Designing a nanobody against a Flavobacteriaceae SMI1/KNR4 family protein

An acidic surface poses a chemical problem for a binder: carboxylates that lose contact with water need new polar partners, while any nonpolar patches between them call for a close fit. The site on this target, an SMI1/KNR4 family (SUKH-1) protein from Flavobacteriaceae, combined many glutamates with a glycine-rich loop and several aromatic side chains. All structures and changes in binding described here were computed, and none was measured.

Target sequence: MIKYEYLKEFEGNSGITSEKLSFLKLPERLPEDYIELLKQFNGGEGEVGEEYLVLHKADELIEINKDIEIAKFDKNIFVIGSNGGGEFVAIDFRNEKPIYILIPFIFEYDAIIELGSNIDELFERIYTVGFFE

Starting nanobody: QVQLVESGGGLVQAGGSLRLSCAASGYTFNILAYGWFRQAPGKEREGVAAMNARRDRILYADSVKGRFTISRDKGKNTVYLQMDSLKPEDTATYYCAAITNPRSPSGFDHWGQGTQVTVSS

Predicted complex (target, then binder):
């Protein structure tokens, strides 16, 4: 459960219904906690601690990932948002368990920053220490 | 409403240096990030350097690390790309780009016209 203090300055959109979500053909491997977040907040943006966070709406995800051509870099990385300043927030499926990451718009493996293994850790990391430590 | 204009391109011998400038005008207080990209004939456009304007976080492509430096002058709304130790492989049209809408699908939503850099062997 994301602590309310982490969300005070974050404007979340109304959650998506299970029916609408089923029509979007999102990747099956998306983590359950991210899917539940979309049902609670269908994307949004705002301040989380001293950082800015954008999470994309569910119906924007496929086109955004296509437009930035992330699959040409790595088909096992799926973008779900950004920090509004040149880095994407993404889910990294390259290993056995998915992890939330920050990856720059100039895609490089050694520039990836691991943010957390679930949505709660993602928000806590951003709020307490930020994206960059 | 943001306009980006590159300058400073030209012909230079290998090992030489050039400094590119990108002057931003219009609604510049909304700029969240700057980037330099390049495209050689027959190749896809590639990112060279980027700067997060909020945190001054800077990233470079591996091919230019240690040779290129991005910087900015906030007072002039100008971003620079200092290019040192130039190689023939750096020959390309160089584009300045900016992020003004954090929800933009492609990230960078404003682009300059480009400036040619040619490095002779």
């Amino acid at each position: 459960m994301i602590k309310y203090e982490y969300l005070k300055e974050f404007e979340g959109n109304s959650g998506i219904t299970s029916e609408k979500l089923s029509f979007l053909k999102l990747p099956e491997r998306l983590p359950e906690d991210y899917i539940e977040l979309l049902k609670q907040f269908n994307g949004g943006e705002g301040e989380v601690g001293e950082e800015y966070l954008v999470l994309h709406k569910a119906d924007e995800l496929i086109e955004i990932n296509k437009d930035i051509e992330i699959a040409k870099f790595d088909k096992n990385i799926f973008v779900i948002g950004s920090n509004g300043g040149g880095e994407f927030v993404a889910i990294d499926f390259r290993n056995e368990k998915p992890i939330y990451i920050l990856i720059p718009f100039i895609f490089e493996y050694d520039a990836i920053i691991e943010l957390g293994s679930n949505i709660d850790e993602l928000f806590e990391r951003i709020y307490t220490v930020g994206f960059f430590e | 409403q943001v306009q980006l204009v590159e300058s400073g391109g030209g012909l230079v011998q290998a090992g030489g240096s050039l400094r590119l400038s990108c002057a931003a005008s219009g609604y510049t207080f909304n700029i969240l990030a700057y980037g330099w990209f390049r495209q050689a004939p027959g190749k896809e456009r590639e990112g060279v350097a980027a700067m997060n304007a909020r945190r001054d976080r800077i990233l470079y492509a591996d091919s230019v690390k240690g040779r290129f430096t991005i910087s900015r002058d906030k007072g002039k709304n100008t971003v620079y790309l200092q290019m040192d130790s130039l190689k023939p492989e750096d020959t390309a049209t160089y584009y300045c780009a900016a992020i003004t809408n954090p929800r933009s699908p492609s990230g960078f939503d404003h682009w300059g016209q480009g400036t040619q850099v040619t490095v002779s062997s």

Residues are numbered sequentially along each chain, without an antibody numbering scheme. In the starting model, the binder's R55, R57 and R103 formed salt bridges with target E51, E87 and E45, respectively. Binder A33 and I99 lay against target G85, while binder L59 and F108 rested on target P104 and F105. Each variant was compared with the parent, meaning the best design up to that point. Substitutions always refer to the binder.

L59R, in CDR2, was predicted to be tolerated. The arginine kept the leucine's contact with target P104 and also reached A111, perhaps because its aliphatic stem could stand in for a nonpolar side chain. A new salt bridge between binder K65 and target E108 brought no net gain, and the parent was retained.

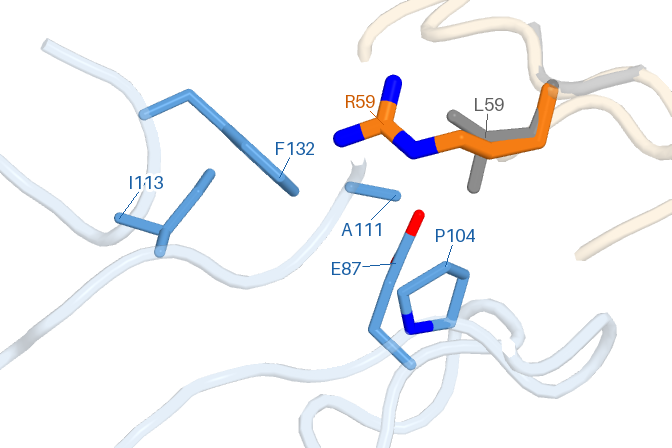
L59R near target P104 and A111, with the old side chain in gray, the new one in orange and target residues in blue. Dashes in these pictures mark polar contacts in a single prediction; the text goes by what most predictions agree on, which may be fewer bonds.

The CDR3 pair R103W/F108Y was predicted to be damaging, and the variant had no reliable docked structure. Tryptophan could not replace the salt bridge to target E45, and tyrosine brought a hydroxyl to the nonpolar contact with target F105. Either could have been responsible.

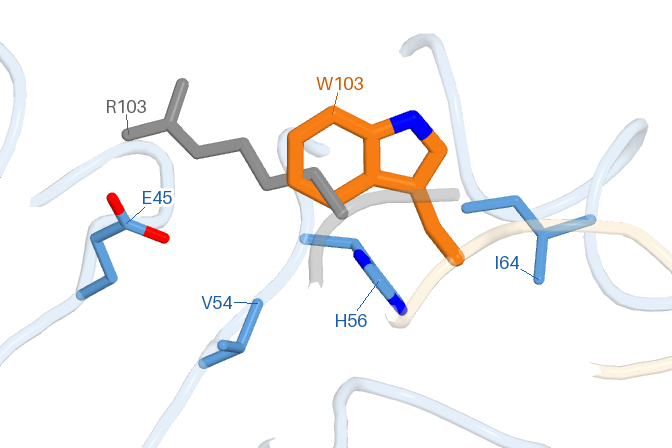
R103W with target E45, V54 and H56.

N52K/S106L was expected to hurt. In the parent, N52 of CDR2 hydrogen-bonded to target E87, while S106 of CDR3 only grazed target I68. Lysine near a glutamate and leucine near an isoleucine look complementary, but the variant could not be placed with confidence. The larger side chains may have lacked room.

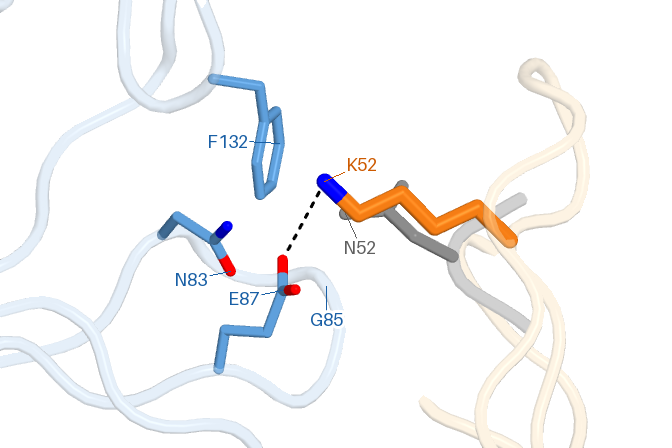
N52K with target N83, G85 and E87.

R55F/R57F was predicted to destabilize the complex severely, leaving no dependable binding mode. These CDR2 arginines had paired with target E51 and E87, and R57 had also leaned on target F132. Putting bulky, uncharged rings beside both carboxylates was a plausible cause.

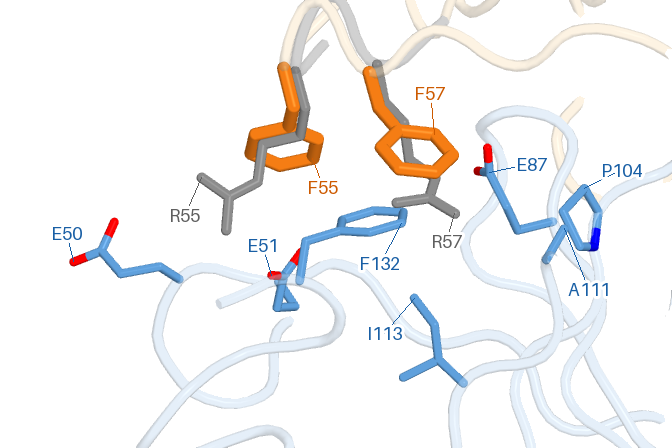
R55F and R57F with target E51, E87 and F132.

P102S/S106D, in CDR3, was predicted to be damaging. P102 had only skimmed target Y52, V54, S82 and G84, and S106 had skimmed I68, so lost contacts explained little. The variant's placement was uncertain; a more flexible loop or added negative charge might have been the cause.

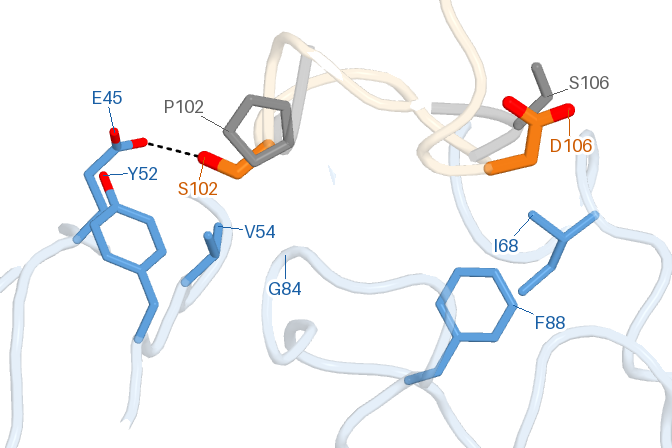
P102S and S106D with target Y52, V54 and I68.

R54H/R55N was expected neither to help nor to hurt. Binder R54 lost its hydrogen bond to the backbone of target E50, and R55 its salt bridge with E51, leaving the replacements in only glancing contact with E50 and F132. These arginines therefore seemed dispensable when smaller polar residues took their place.

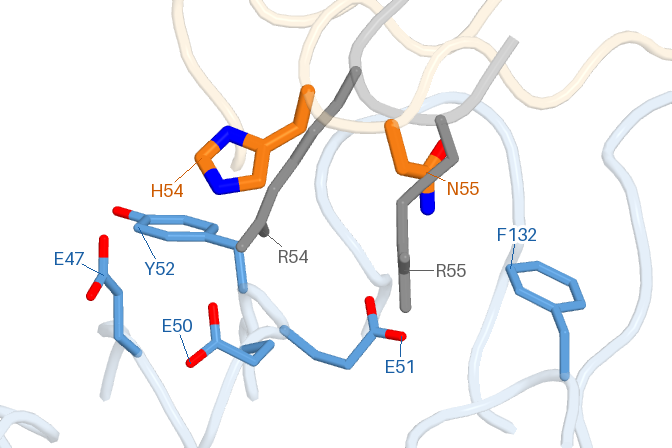
R54H and R55N with target E50, E51 and F132.

R57S/P102R was predicted to be tolerated. Serine gave up the salt bridge with target E87 and the packing on F132, whereas the new arginine settled against target Y52 and G84. Binder L59 and P105 also gained contacts with target I106 and I64, so gains may have offset losses.

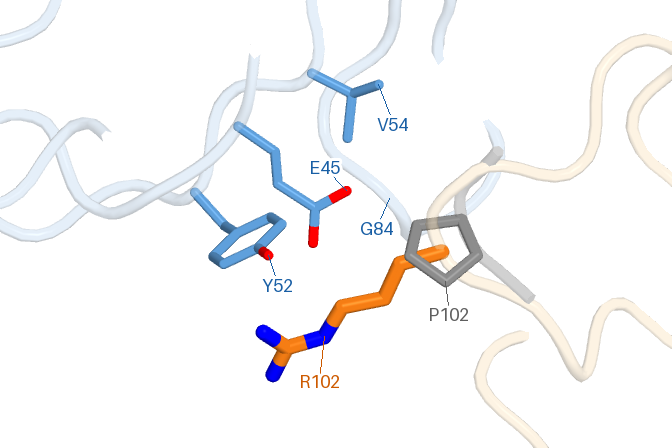
P102R with target Y52, V54 and G84.

A33N/F108M left the predicted stability essentially unchanged. The CDR1 asparagine stayed against target G85 and added a hydrogen bond to its backbone, while methionine took over the contact with target F105. The new bond may only have repaid the cost of desolvating an amide. The starting design remained the parent.

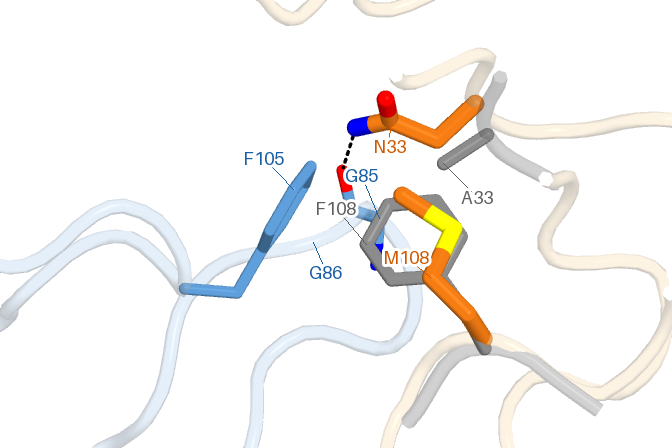
A33N and F108M with target G85, G86 and F105.

L32W, in CDR1, was predicted to stabilize the complex greatly. Leucine had scarcely reached target G84, but tryptophan packed against both G84 and Y52. Glycine leaves its backbone exposed, and a broad, flat indole probably suited this surface beside an aromatic ring. This variant became the parent.

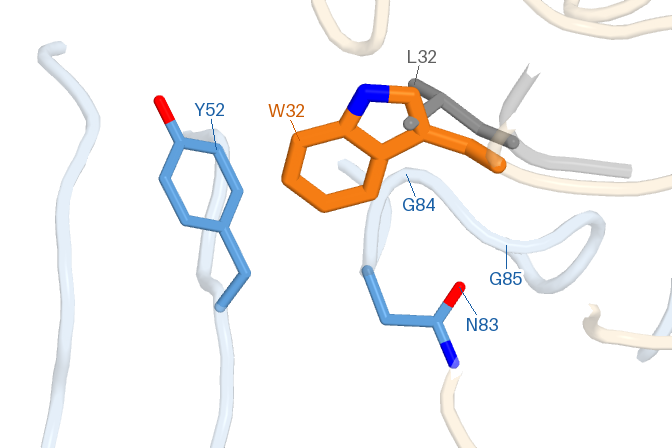
L32W with target Y52, G84 and G85.

N52S/R57L was expected to hurt badly and gave no convincing complex. In the new parent, binder N52 packed on target G85 and R57 on F132. Serine may have left a gap, or branched leucine may have fitted poorly near target E87. Loss of the arginine was an incomplete explanation, since R57S had been tolerated alongside P102R.

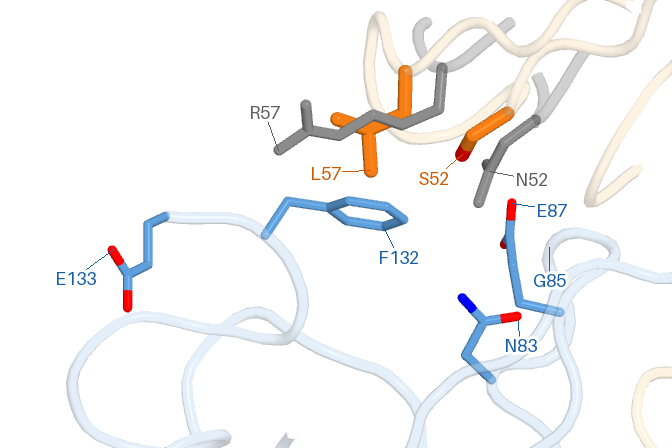
N52S and R57L with target G85, E87 and F132.

W32Q/F108M was predicted to destabilize the complex. Glutamine lost the packing on target Y52 and merely brushed G84 and G85, while methionine again held the contact with F105. New hydrogen bonds from binder N52 and R54 to the target backbone did not compensate. The missing indole was the likelier cause.

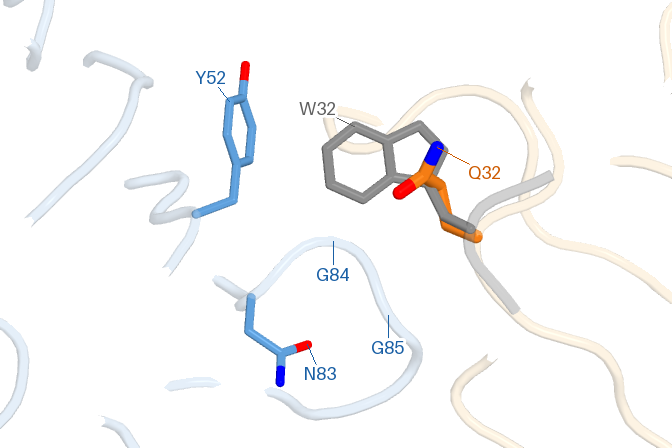
W32Q with target Y52, G84 and G85.

I58L/G107L was predicted to be highly advantageous. Position 58 in CDR2 made no lasting target contact before or after, but the leucine replacing G107 in CDR3 packed on target G86 and F88. Binder L59 also gained target F105, and K65 bridged to E108. Filling empty nonpolar space was the likeliest explanation, although neither substitution was tested alone. Both were carried into the next parent.

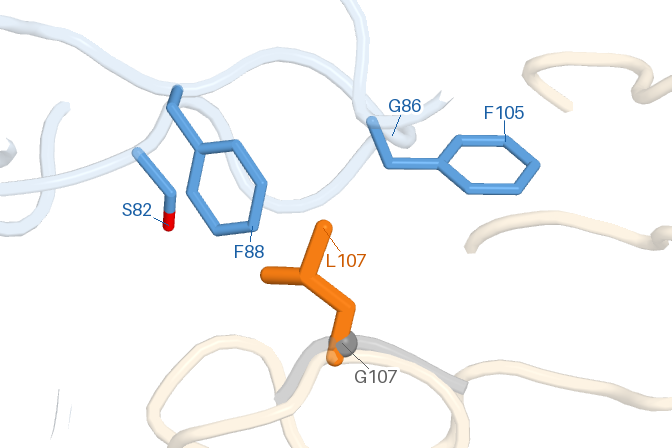
G107L with target G86, F88 and F105.

I99M/F108D, in CDR3, was predicted to be severely damaging, with no trustworthy pose. I99 had lightly touched the target loop from G84 to G86, and F108 had packed on F105. A carboxylate against that ring, on an already acidic target, probably cost much, though the methionine may have contributed.

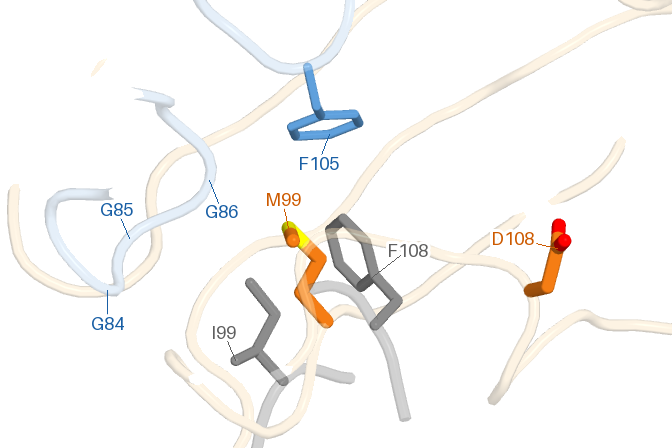
I99M and F108D with target G84, G85, G86 and F105.

R55K/I99L was expected to hurt. Lysine kept the hydrogen bond to the backbone of target E50, but lost the packing on that residue and the salt bridge with E51. Binder K65 also lost its bridge to E108. Leucine packed more closely on target G84 than isoleucine had, yet the pair was rejected, and the contacts did not single out a cause.

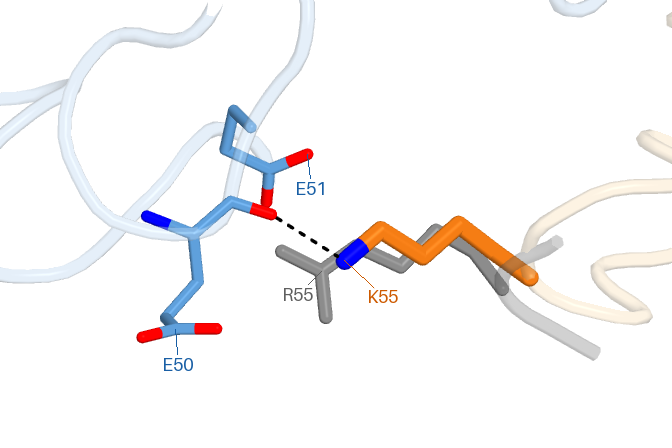
R55K with target E50 and E51.

L59V was predicted to be tolerated. Valine stayed on target P104 and exchanged F105 for I106, while binder K65 switched from target E108 to D110. Along with L59R, this suggested a permissive position. The parent was kept.

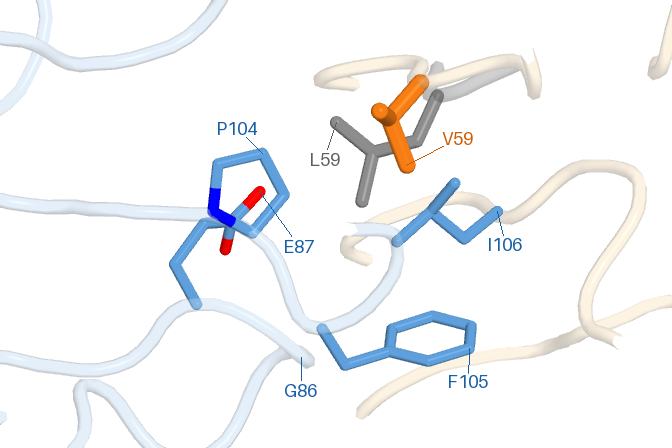
L59V with target P104, F105 and I106.

W32Q on its own was predicted to destabilize the complex markedly. Glutamine again made only slight contact with target G84 and G85, and both it and binder P102 lost their packing on Y52. This isolated the value of the tryptophan and suggested that it also helped seat CDR3.

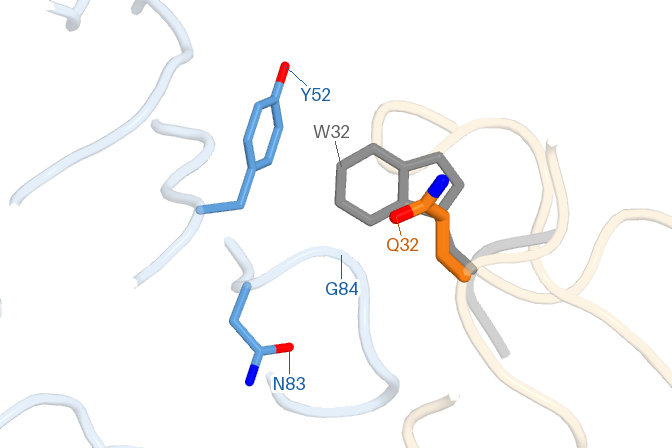
W32Q with target Y52, N83 and G84.

N52D/R55K was predicted to be advantageous. Aspartate kept the packing on target G85 but put a negative charge near E87. Lysine retained the hydrogen bond to the E50 backbone without the E51 salt bridge, and binder K65 lost its bridge to E108. These contacts did not explain the gain. Because R55K had also appeared in a losing variant, its partner seemed to matter. Both substitutions were kept.

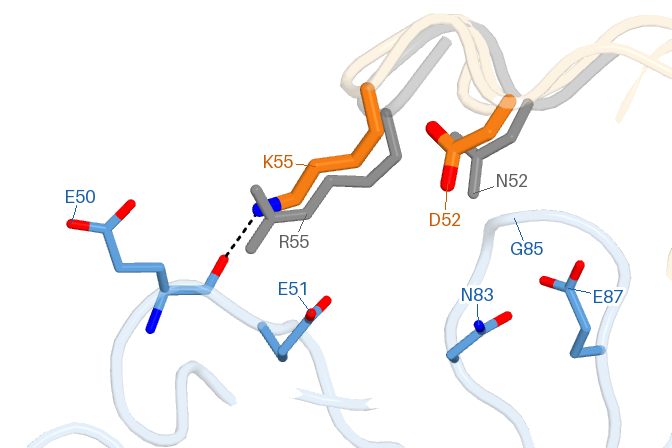
N52D and R55K with target E50, E51, G85 and E87.

The best design overall was thus L32W/N52D/R55K/I58L/G107L. It had a confidently modelled interface and was predicted to be far more stable in complex than the starting nanobody.

Final nanobody: QVQLVESGGGLVQAGGSLRLSCAASGYTFNIWAYGWFRQAPGKEREGVAAMDARKDRLLYADSVKGRFTISRDKGKNTVYLQMDSLKPEDTATYYCAAITNPRSPSLFDHWGQGTQVTVSS

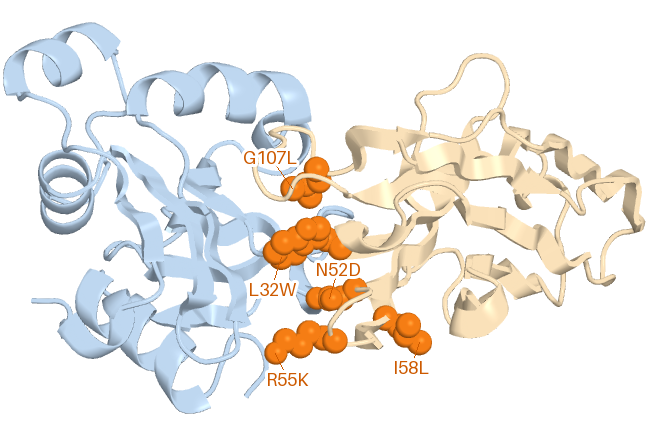
The final complex, with the target in pale blue, the binder in pale orange and side chains that differ from the start as orange spheres.

Above all, the predictions favored nonpolar packing around the target's glycine-rich loop. The best-supported requirement was a large aromatic residue at binder position 32, against target Y52 and G84. Leucine at 107, against target G86 and F88, was also favored, though only tested with I58L. Target F105 appeared to want a hydrophobic partner at binder position 108, either phenylalanine or possibly methionine, while position 59 accepted several side chains against target P104.

Around this core, the predictions favored keeping R103 opposite target E45, polar or basic residues at 54, 55 and 57, and asparagine or aspartate at 52. They disfavored glutamine at 32 and, with the uncertainty of paired substitutions, bulky hydrophobes at 55 and 57, aspartate at 108 and changes to I99. Despite the target's acidity, extra positive charge brought no predicted gain, and the largest improvements accompanied side chains that filled unused nonpolar space.